Researcher: An arginine stands out at this site, reaching from a target strand to meet an acid and aromatic rings on the nanobody. The target is a DUF104 domain-containing protein from a Chloroflexota bacterium, possibly just one domain of it.

Target sequence: MNPNILTTGMRCTLSDGSLVEVRSVLPDHVHVRVRYLDTLDNPEIRNGEEREVPFEELIAEYMGTHAEGLT

Starting nanobody: EVQLVESGGGLVQPGGSLRLSCAASGFTISNYIMAWFRQAPGKEREFVAESFRSGDIYYGASVVGRFTMSRDDSKNTVYLQMNSLRAEDTAVYYCAAIRLSRGGGASVYWGQGTLVTVSS

Structure prediction before any mutation:
């Protein structure tokens, strides 16, 4: 995703399918600090863990569609 | 067989409080995103609250500051404490358990709902 549209508190899907919350966009304009909300059972990452990831790893905003549009 | 059973709905006066429960069976809630939704007659279903597997909880703007969601993993149950109730909170409240998949889909289990009526 474009780092210019990323804001703190925004929820996104990563390229590996994980659901994260944006904690901050780093000053280098390359990395984003994220908190994992759901790692889809990835054993290398714990739910609640924070990591810095390249902004390209953020694929799409989580619109709440899974919660709101699930029928 | 998976089941979610909501309870605790009823009639309450404006400004009152009510606590909803959602008991899960057939699965362990710690493995799921747990959520509350509500639907008033003639309106679209509205997001109320969501507890992620990280323990983070998010609220809809219309209820933030008034409602509190919680989990009790030992009882496999989630709760919604509703305070400062308003007529606009009148709805059927649904519990949901959501499992995301790496392929981009989701599976969802829904409860049958519990009616909350806020009226003087």
């Amino acid at each position: 995703m474009n780092p210019n549209i990323l804001t703190t508190g925004m929820r996104c899907t990563l390229s590996d399918g994980s659901l994260v919350e944006v904690r901050s966009v780093l000053p280098d304009h390359v990395h984003v600090r994220v908190r994992y909300l759901d790692t889809l059972d990835n054993p290398e990452i714990r739910n609640g863990e924070e990591r810095e990831v390249p902004f390209e790893e953020l694929i799409a905003e989580y619109m709440g569609t899974h919660a709101e549009g699930l029928t | 067989e998976v089941q979610l059973v909501e309870s605790g709905g009823g009639l309450v006066q404006p400004g009152g409080s009510l606590r909803l429960s959602c008991a899960a069976s057939g699965f362990t809630i710690s493995n799921y995103i747990m959520a509350w939704f509500r639907q008033a007659p003639g309106k679209e279903r509205e997001f109320v609250a969501e507890s992620f597997r990280s323990g983070d909880i998010y609220y809809g703007a219309s209820v933030v500051g008034r409602f509190t969601m919680s989990r009790d993993d030992s009882k496999n149950t989630v709760y919604l404490q509703m305070n400062s109730l308003r007529a606009e909170d009148t709805a059927v409240y649904y519990c949901a358990a959501i499992r995301l998949s790496r392929g981009g889909g989701a599976s969802v289990y829904w409860g049958q709902g519990t009616l909350v009526t806020v009226s003087s």

Numbering runs sequentially along each chain, without an antibody scheme. How does the nanobody sit?

Modeller: Every structure and effect on binding here is computed, not measured. The nanobody's E50 forms a salt bridge with that arginine, the target's R11. CDR2 lies against the target's strands, while CDR3 reaches the loop residues L40, D41 and L70.

Researcher: For the R102K variant, which way does binding move, if at all?

Modeller: No change is predicted. In CDR3, R102 rests against the target's L40 and hydrogen-bonds to the backbone of D16 and L40. Lysine keeps only the packing, so those bonds seem dispensable. The starting design remains the parent.

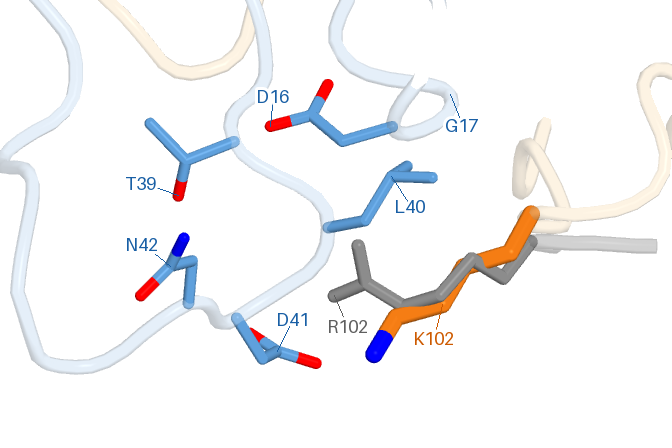
R102K near the target's D16 and L40, with the old side chain gray, the new one orange and target residues blue. Only one of the repeated predictions is pictured each time, with dashes for its possible hydrogen bonds; the discussion ignores those that don't recur across predictions.

Researcher: Briefly: R102I/V108H and binding?

Modeller: No predicted effect, so the parent stays. Isoleucine still lies against the target's L40, suggesting that a nonpolar surface suffices at 102. Further along CDR3, histidine gives up valine's contact with the target's L70 and only grazes E68.

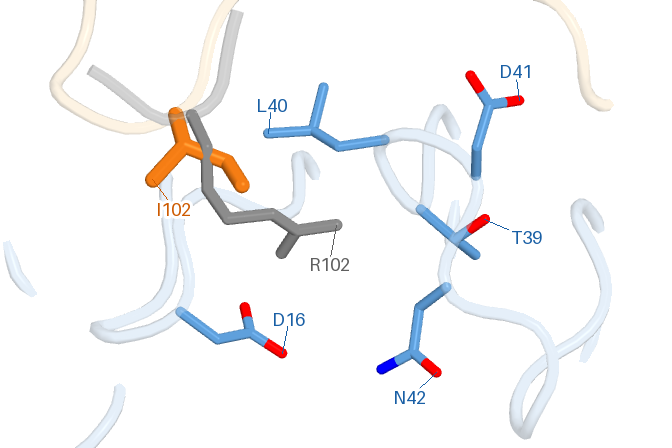
R102I beside the target's T39, L40 and D41.

Researcher: What happens to binding in the F52N/G105T variant?

Modeller: It is predicted to fall sharply, and the pair is dropped. F52, in CDR2, nestles among the target's R11, L19, L37 and Y62, whereas G105, in CDR3, has no lasting contact. The variant cannot be placed reliably. Losing the ring is a plausible cause, but replacing a flexible glycine could also disturb CDR3.

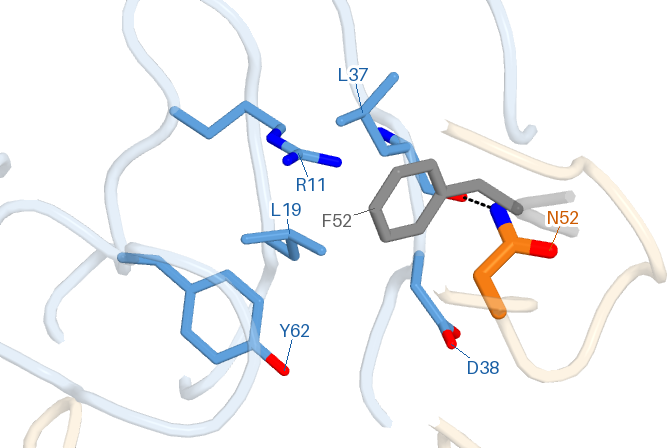
F52N among the target's R11, L19, L37 and Y62.

Researcher: For F52Q, what is the direction of any change?

Modeller: Predicted binding holds level, and the parent keeps F52. Glutamine retains only the contact with the target's L37, and the nanobody's L100 leaves L19. However, its framework F37 now meets the target's L70, and its E50 hydrogen-bonds to the backbone of T65. Those gains may compensate, so an aromatic ring is not strictly required.

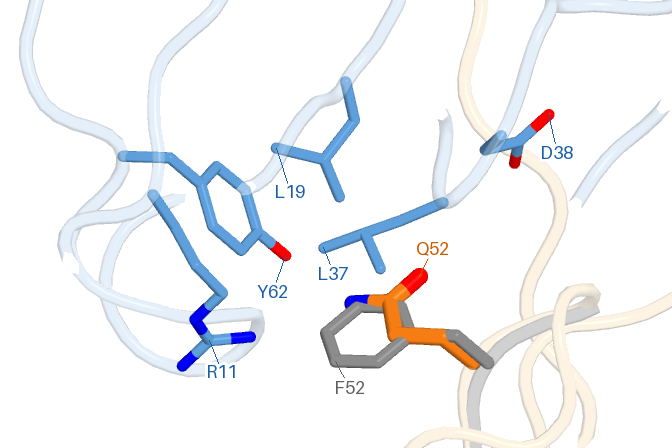
F52Q with the target's R11, L19, L37 and Y62.

Researcher: Briefly: G104F and binding?

Modeller: No effect is expected, and it is not kept. Neither glycine nor phenylalanine at this CDR3 position makes steady contact with the target. A hydrophobic ring presumably offers little without a surface to bury against.

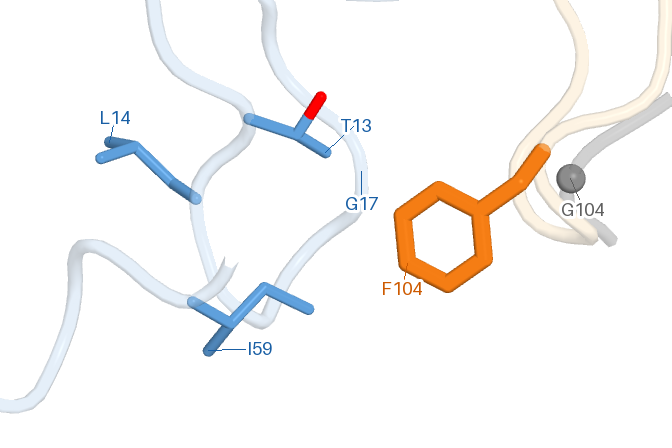
G104F with the target's T13, L14, G17 and I59.

Researcher: What becomes of binding with F52G/D56Y?

Modeller: The prediction is a steep drop, with no dependable binding arrangement, so the parent stands. Glycine removes the side chain at 52. Tyrosine removes the charge of D56, a CDR2 residue that lies against the target's R35 and L37 and forms a salt bridge with R35. Either loss could be responsible.

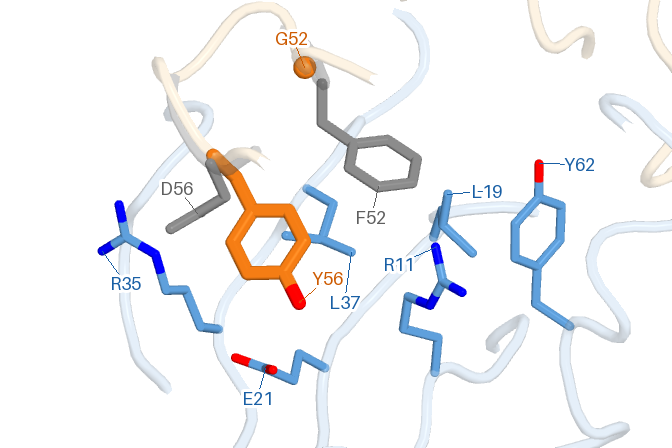
F52G/D56Y laid onto the parent's pose, near the target's R11, L19, R35 and L37.

Researcher: For S101R/G104F, does binding shift in either direction?

Modeller: Neither, by prediction, and both are left behind. Arginine at 101 in CDR3 only brushes the target's L40, as serine does, and F104 again finds no stable partner. The nanobody's L100 gains contact with the target's D38 and L40, without evident benefit.

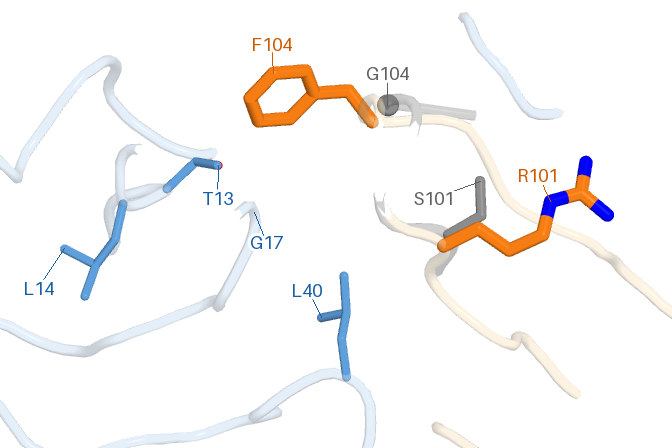
S101R/G104F with the target's T13, L14, G17 and L40.

Researcher: In short, V108T and binding?

Modeller: No computed effect, so valine stays. Threonine is similar in size but polar, and it only skims the target's E68 and L70, where valine sits against L70. Together with the histidine variant, this suggests that the contact contributes little.

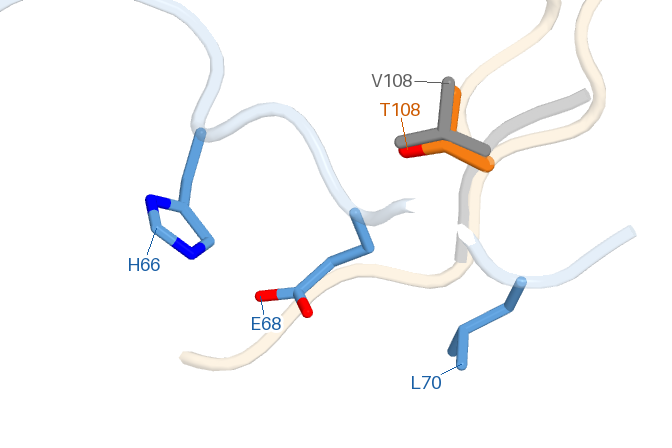
V108T near the target's H66, E68 and L70.

Researcher: What happens to binding in the I98K/S101Y variant?

Modeller: It is predicted to go up, and this becomes the parent. Lysine at 98 in CDR3 keeps isoleucine's contact with the target's L70, presumably through its long hydrocarbon stem. Tyrosine at 101, like serine, hardly reaches the target's L40. The nanobody's L100 now settles against L40, while its R102 loses the bond to D16's backbone. These contacts do not clearly explain the gain, and neither substitution can be credited alone.

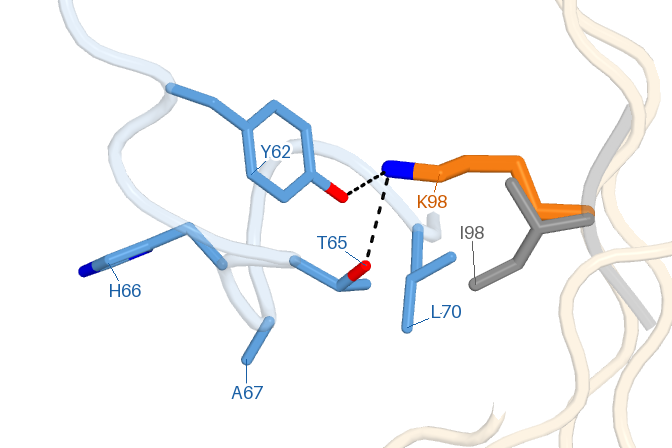
I98K with the target's Y62, T65, H66 and L70.

Researcher: For D56S/Y58F, which way does binding go relative to that parent?

Modeller: Predicted binding deteriorates, so the pair is not adopted. D56 sits near the target's like-charged E21, but has its salt bridge to R35 and its packing with R35 and L37. Serine offers just a hydrogen bond to R35. Nearby in CDR2, phenylalanine keeps Y58's ring contacts with the target's R11, E21 and L37 but loses the hydrogen bond to E21. Both substitutions weaken polar interactions, and this variant cannot separate them.

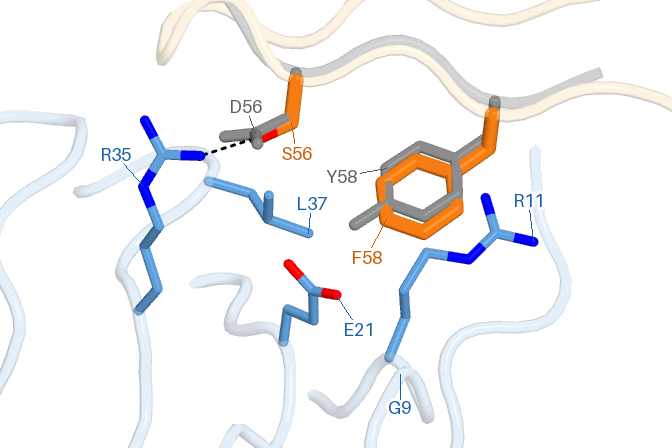
D56S/Y58F facing the target's R11, E21, R35 and L37.

Researcher: Briefly: S54L and binding?

Modeller: It impairs predicted binding severely, and serine stays. S54, in CDR2, tucks against the target's L37 and N47, and its backbone hydrogen-bonds to that of L37. Leucine keeps only the N47 contact. Its neighbours loosen too: R53, D56 and Y58 lose packing with the target's D38, R35 and L37, respectively. I infer that the bulkier side chain stops CDR2 from approaching the strand closely.

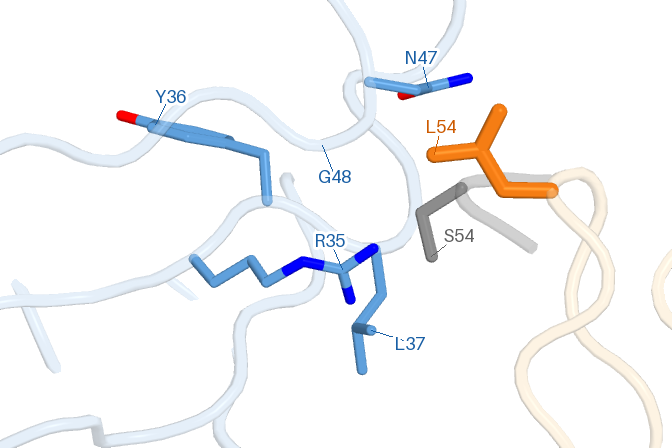
S54L beside the target's Y36, L37 and N47.

Researcher: How does binding fare with D56G/R102L?

Modeller: It is expected to fall a long way, and no reliable complex emerges, so the parent is unchanged. Glycine cannot make D56's salt bridge to the target's R35. Leucine replaces an arginine that, in this parent, touches the target's L40 and N42 and hydrogen-bonds to the backbone of T39 and L40. The earlier tolerance at 102 makes D56G the likelier cause, though that tolerance comes from a different parent.

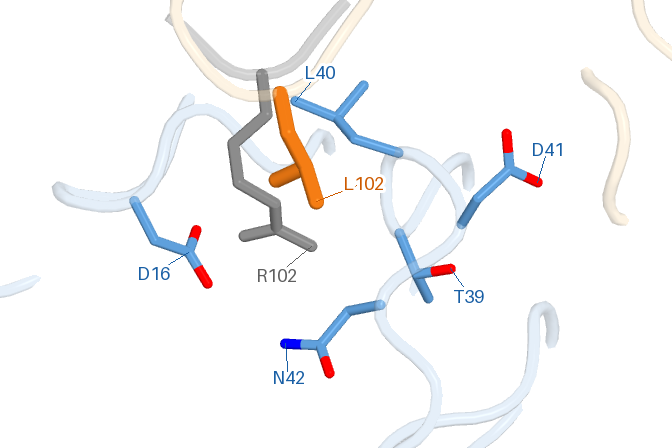
R102L near the target's T39, L40 and N42.

Researcher: For Y58F alone, what is the direction of any change?

Modeller: None is predicted, and the parent keeps tyrosine. The ring still lies against the target's R11, E21 and L37, so the lost hydrogen bond to E21 appears expendable. That points to D56S as the main cost in D56S/Y58F, although the two losses might compound.

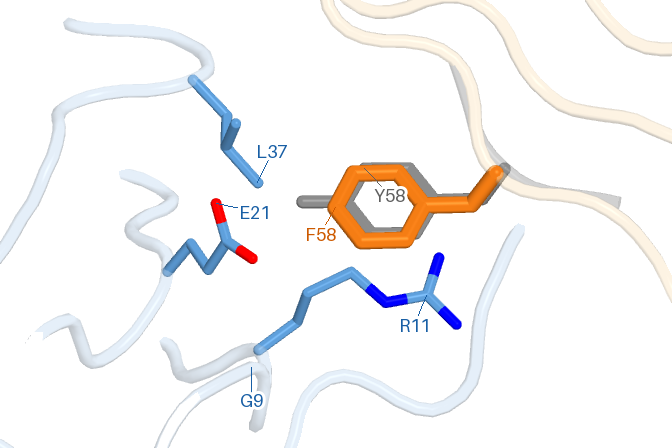
Y58F with the target's R11, E21 and L37.

Researcher: Briefly: I33L and binding?

Modeller: No predicted effect, and it is not carried forward. This CDR1 residue trades faint contact with the target's L19 and D38 for equally faint contact with Y62 and T65, while the nanobody's Y58 loses its packing with E21. Position 33 seems peripheral with either side chain.

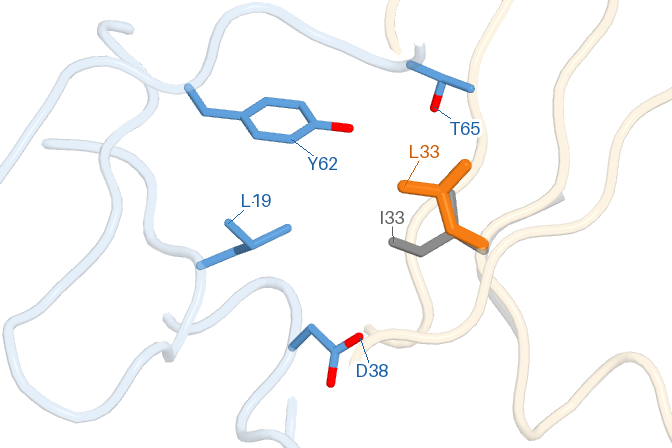
I33L near the target's L19, D38, Y62 and T65.

Researcher: What happens to binding in the F52K variant?

Modeller: The prediction falls heavily, with no trustworthy placement, so F52 stays. Here the substitution at 52 acts alone. Lysine would bring a positive charge next to the target's R11 and into the nonpolar surroundings of L19, L37 and Y62. Since neutral glutamine is tolerated in the starting design, that charge probably matters more than the missing ring.

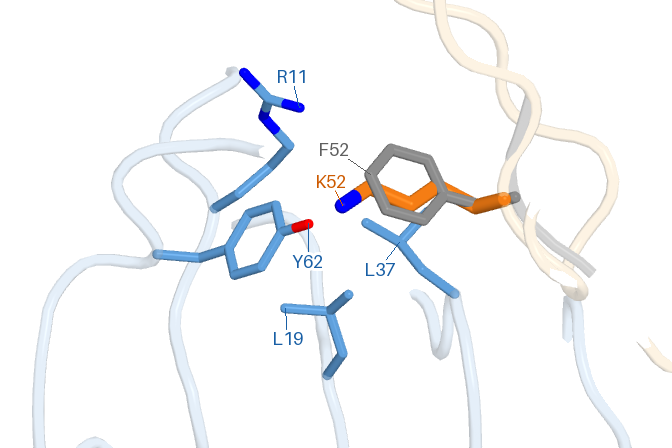
F52K laid onto the parent's pose among the target's R11, L19, L37 and Y62.

Researcher: For L100F, which way does binding move, if at all?

Modeller: Predicted binding improves, and this becomes the parent. Leucine at this CDR3 position rests against the target's L40, whereas phenylalanine spans L19, L40 and Y62. The larger ring plausibly fills more of the hydrophobic patch that the nanobody's F52 also touches. In addition, K98 gains a hydrogen bond to the backbone of the target's G69, and D56 is no longer close to the like charge of E21.

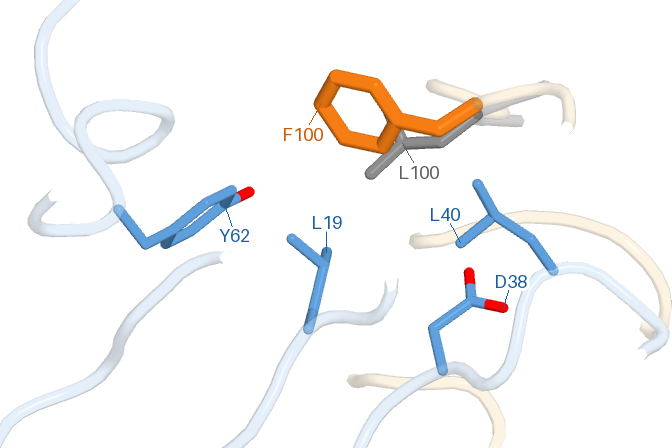
L100F among the target's L19, D38, L40 and Y62.

Researcher: Which design is best overall?

Modeller: The one carrying I98K/L100F/S101Y. Its predicted binding is far better than the starting design's, and its interface is modelled with confidence.

Final nanobody: EVQLVESGGGLVQPGGSLRLSCAASGFTISNYIMAWFRQAPGKEREFVAESFRSGDIYYGASVVGRFTMSRDDSKNTVYLQMNSLRAEDTAVYYCAAKRFYRGGGASVYWGQGTLVTVSS

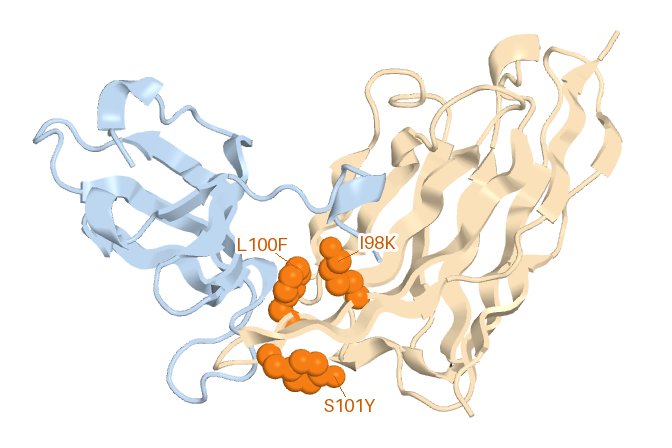
The final complex, with the target pale blue, the nanobody pale orange and the side chains that differ from the start as orange spheres.

Researcher: What does this target want from a binder?

Modeller: The predictions favor a CDR2 held close to the target's strands, with a small serine at 54 against L37 and an acid at 56 facing R35. They favor an uncharged residue of some size at 52, phenylalanine or glutamine, and accept either tyrosine or phenylalanine at 58. In CDR3 they favor phenylalanine at 100 across the target's L19, L40 and Y62, with K98 and Y101 as a pair.

The nanobody's E50, R53 and R99 also form salt bridges to the target's R11, D38 and D41, and its framework F37 and W110 cover L70, but no variant tests their importance. Positions 33, 102, 104 and 108 show no predicted gain from the substitutions tried. The things to avoid are bulk at 54, a positive charge at 52 and, probably, a very short side chain at 52 or loss of the acid at 56.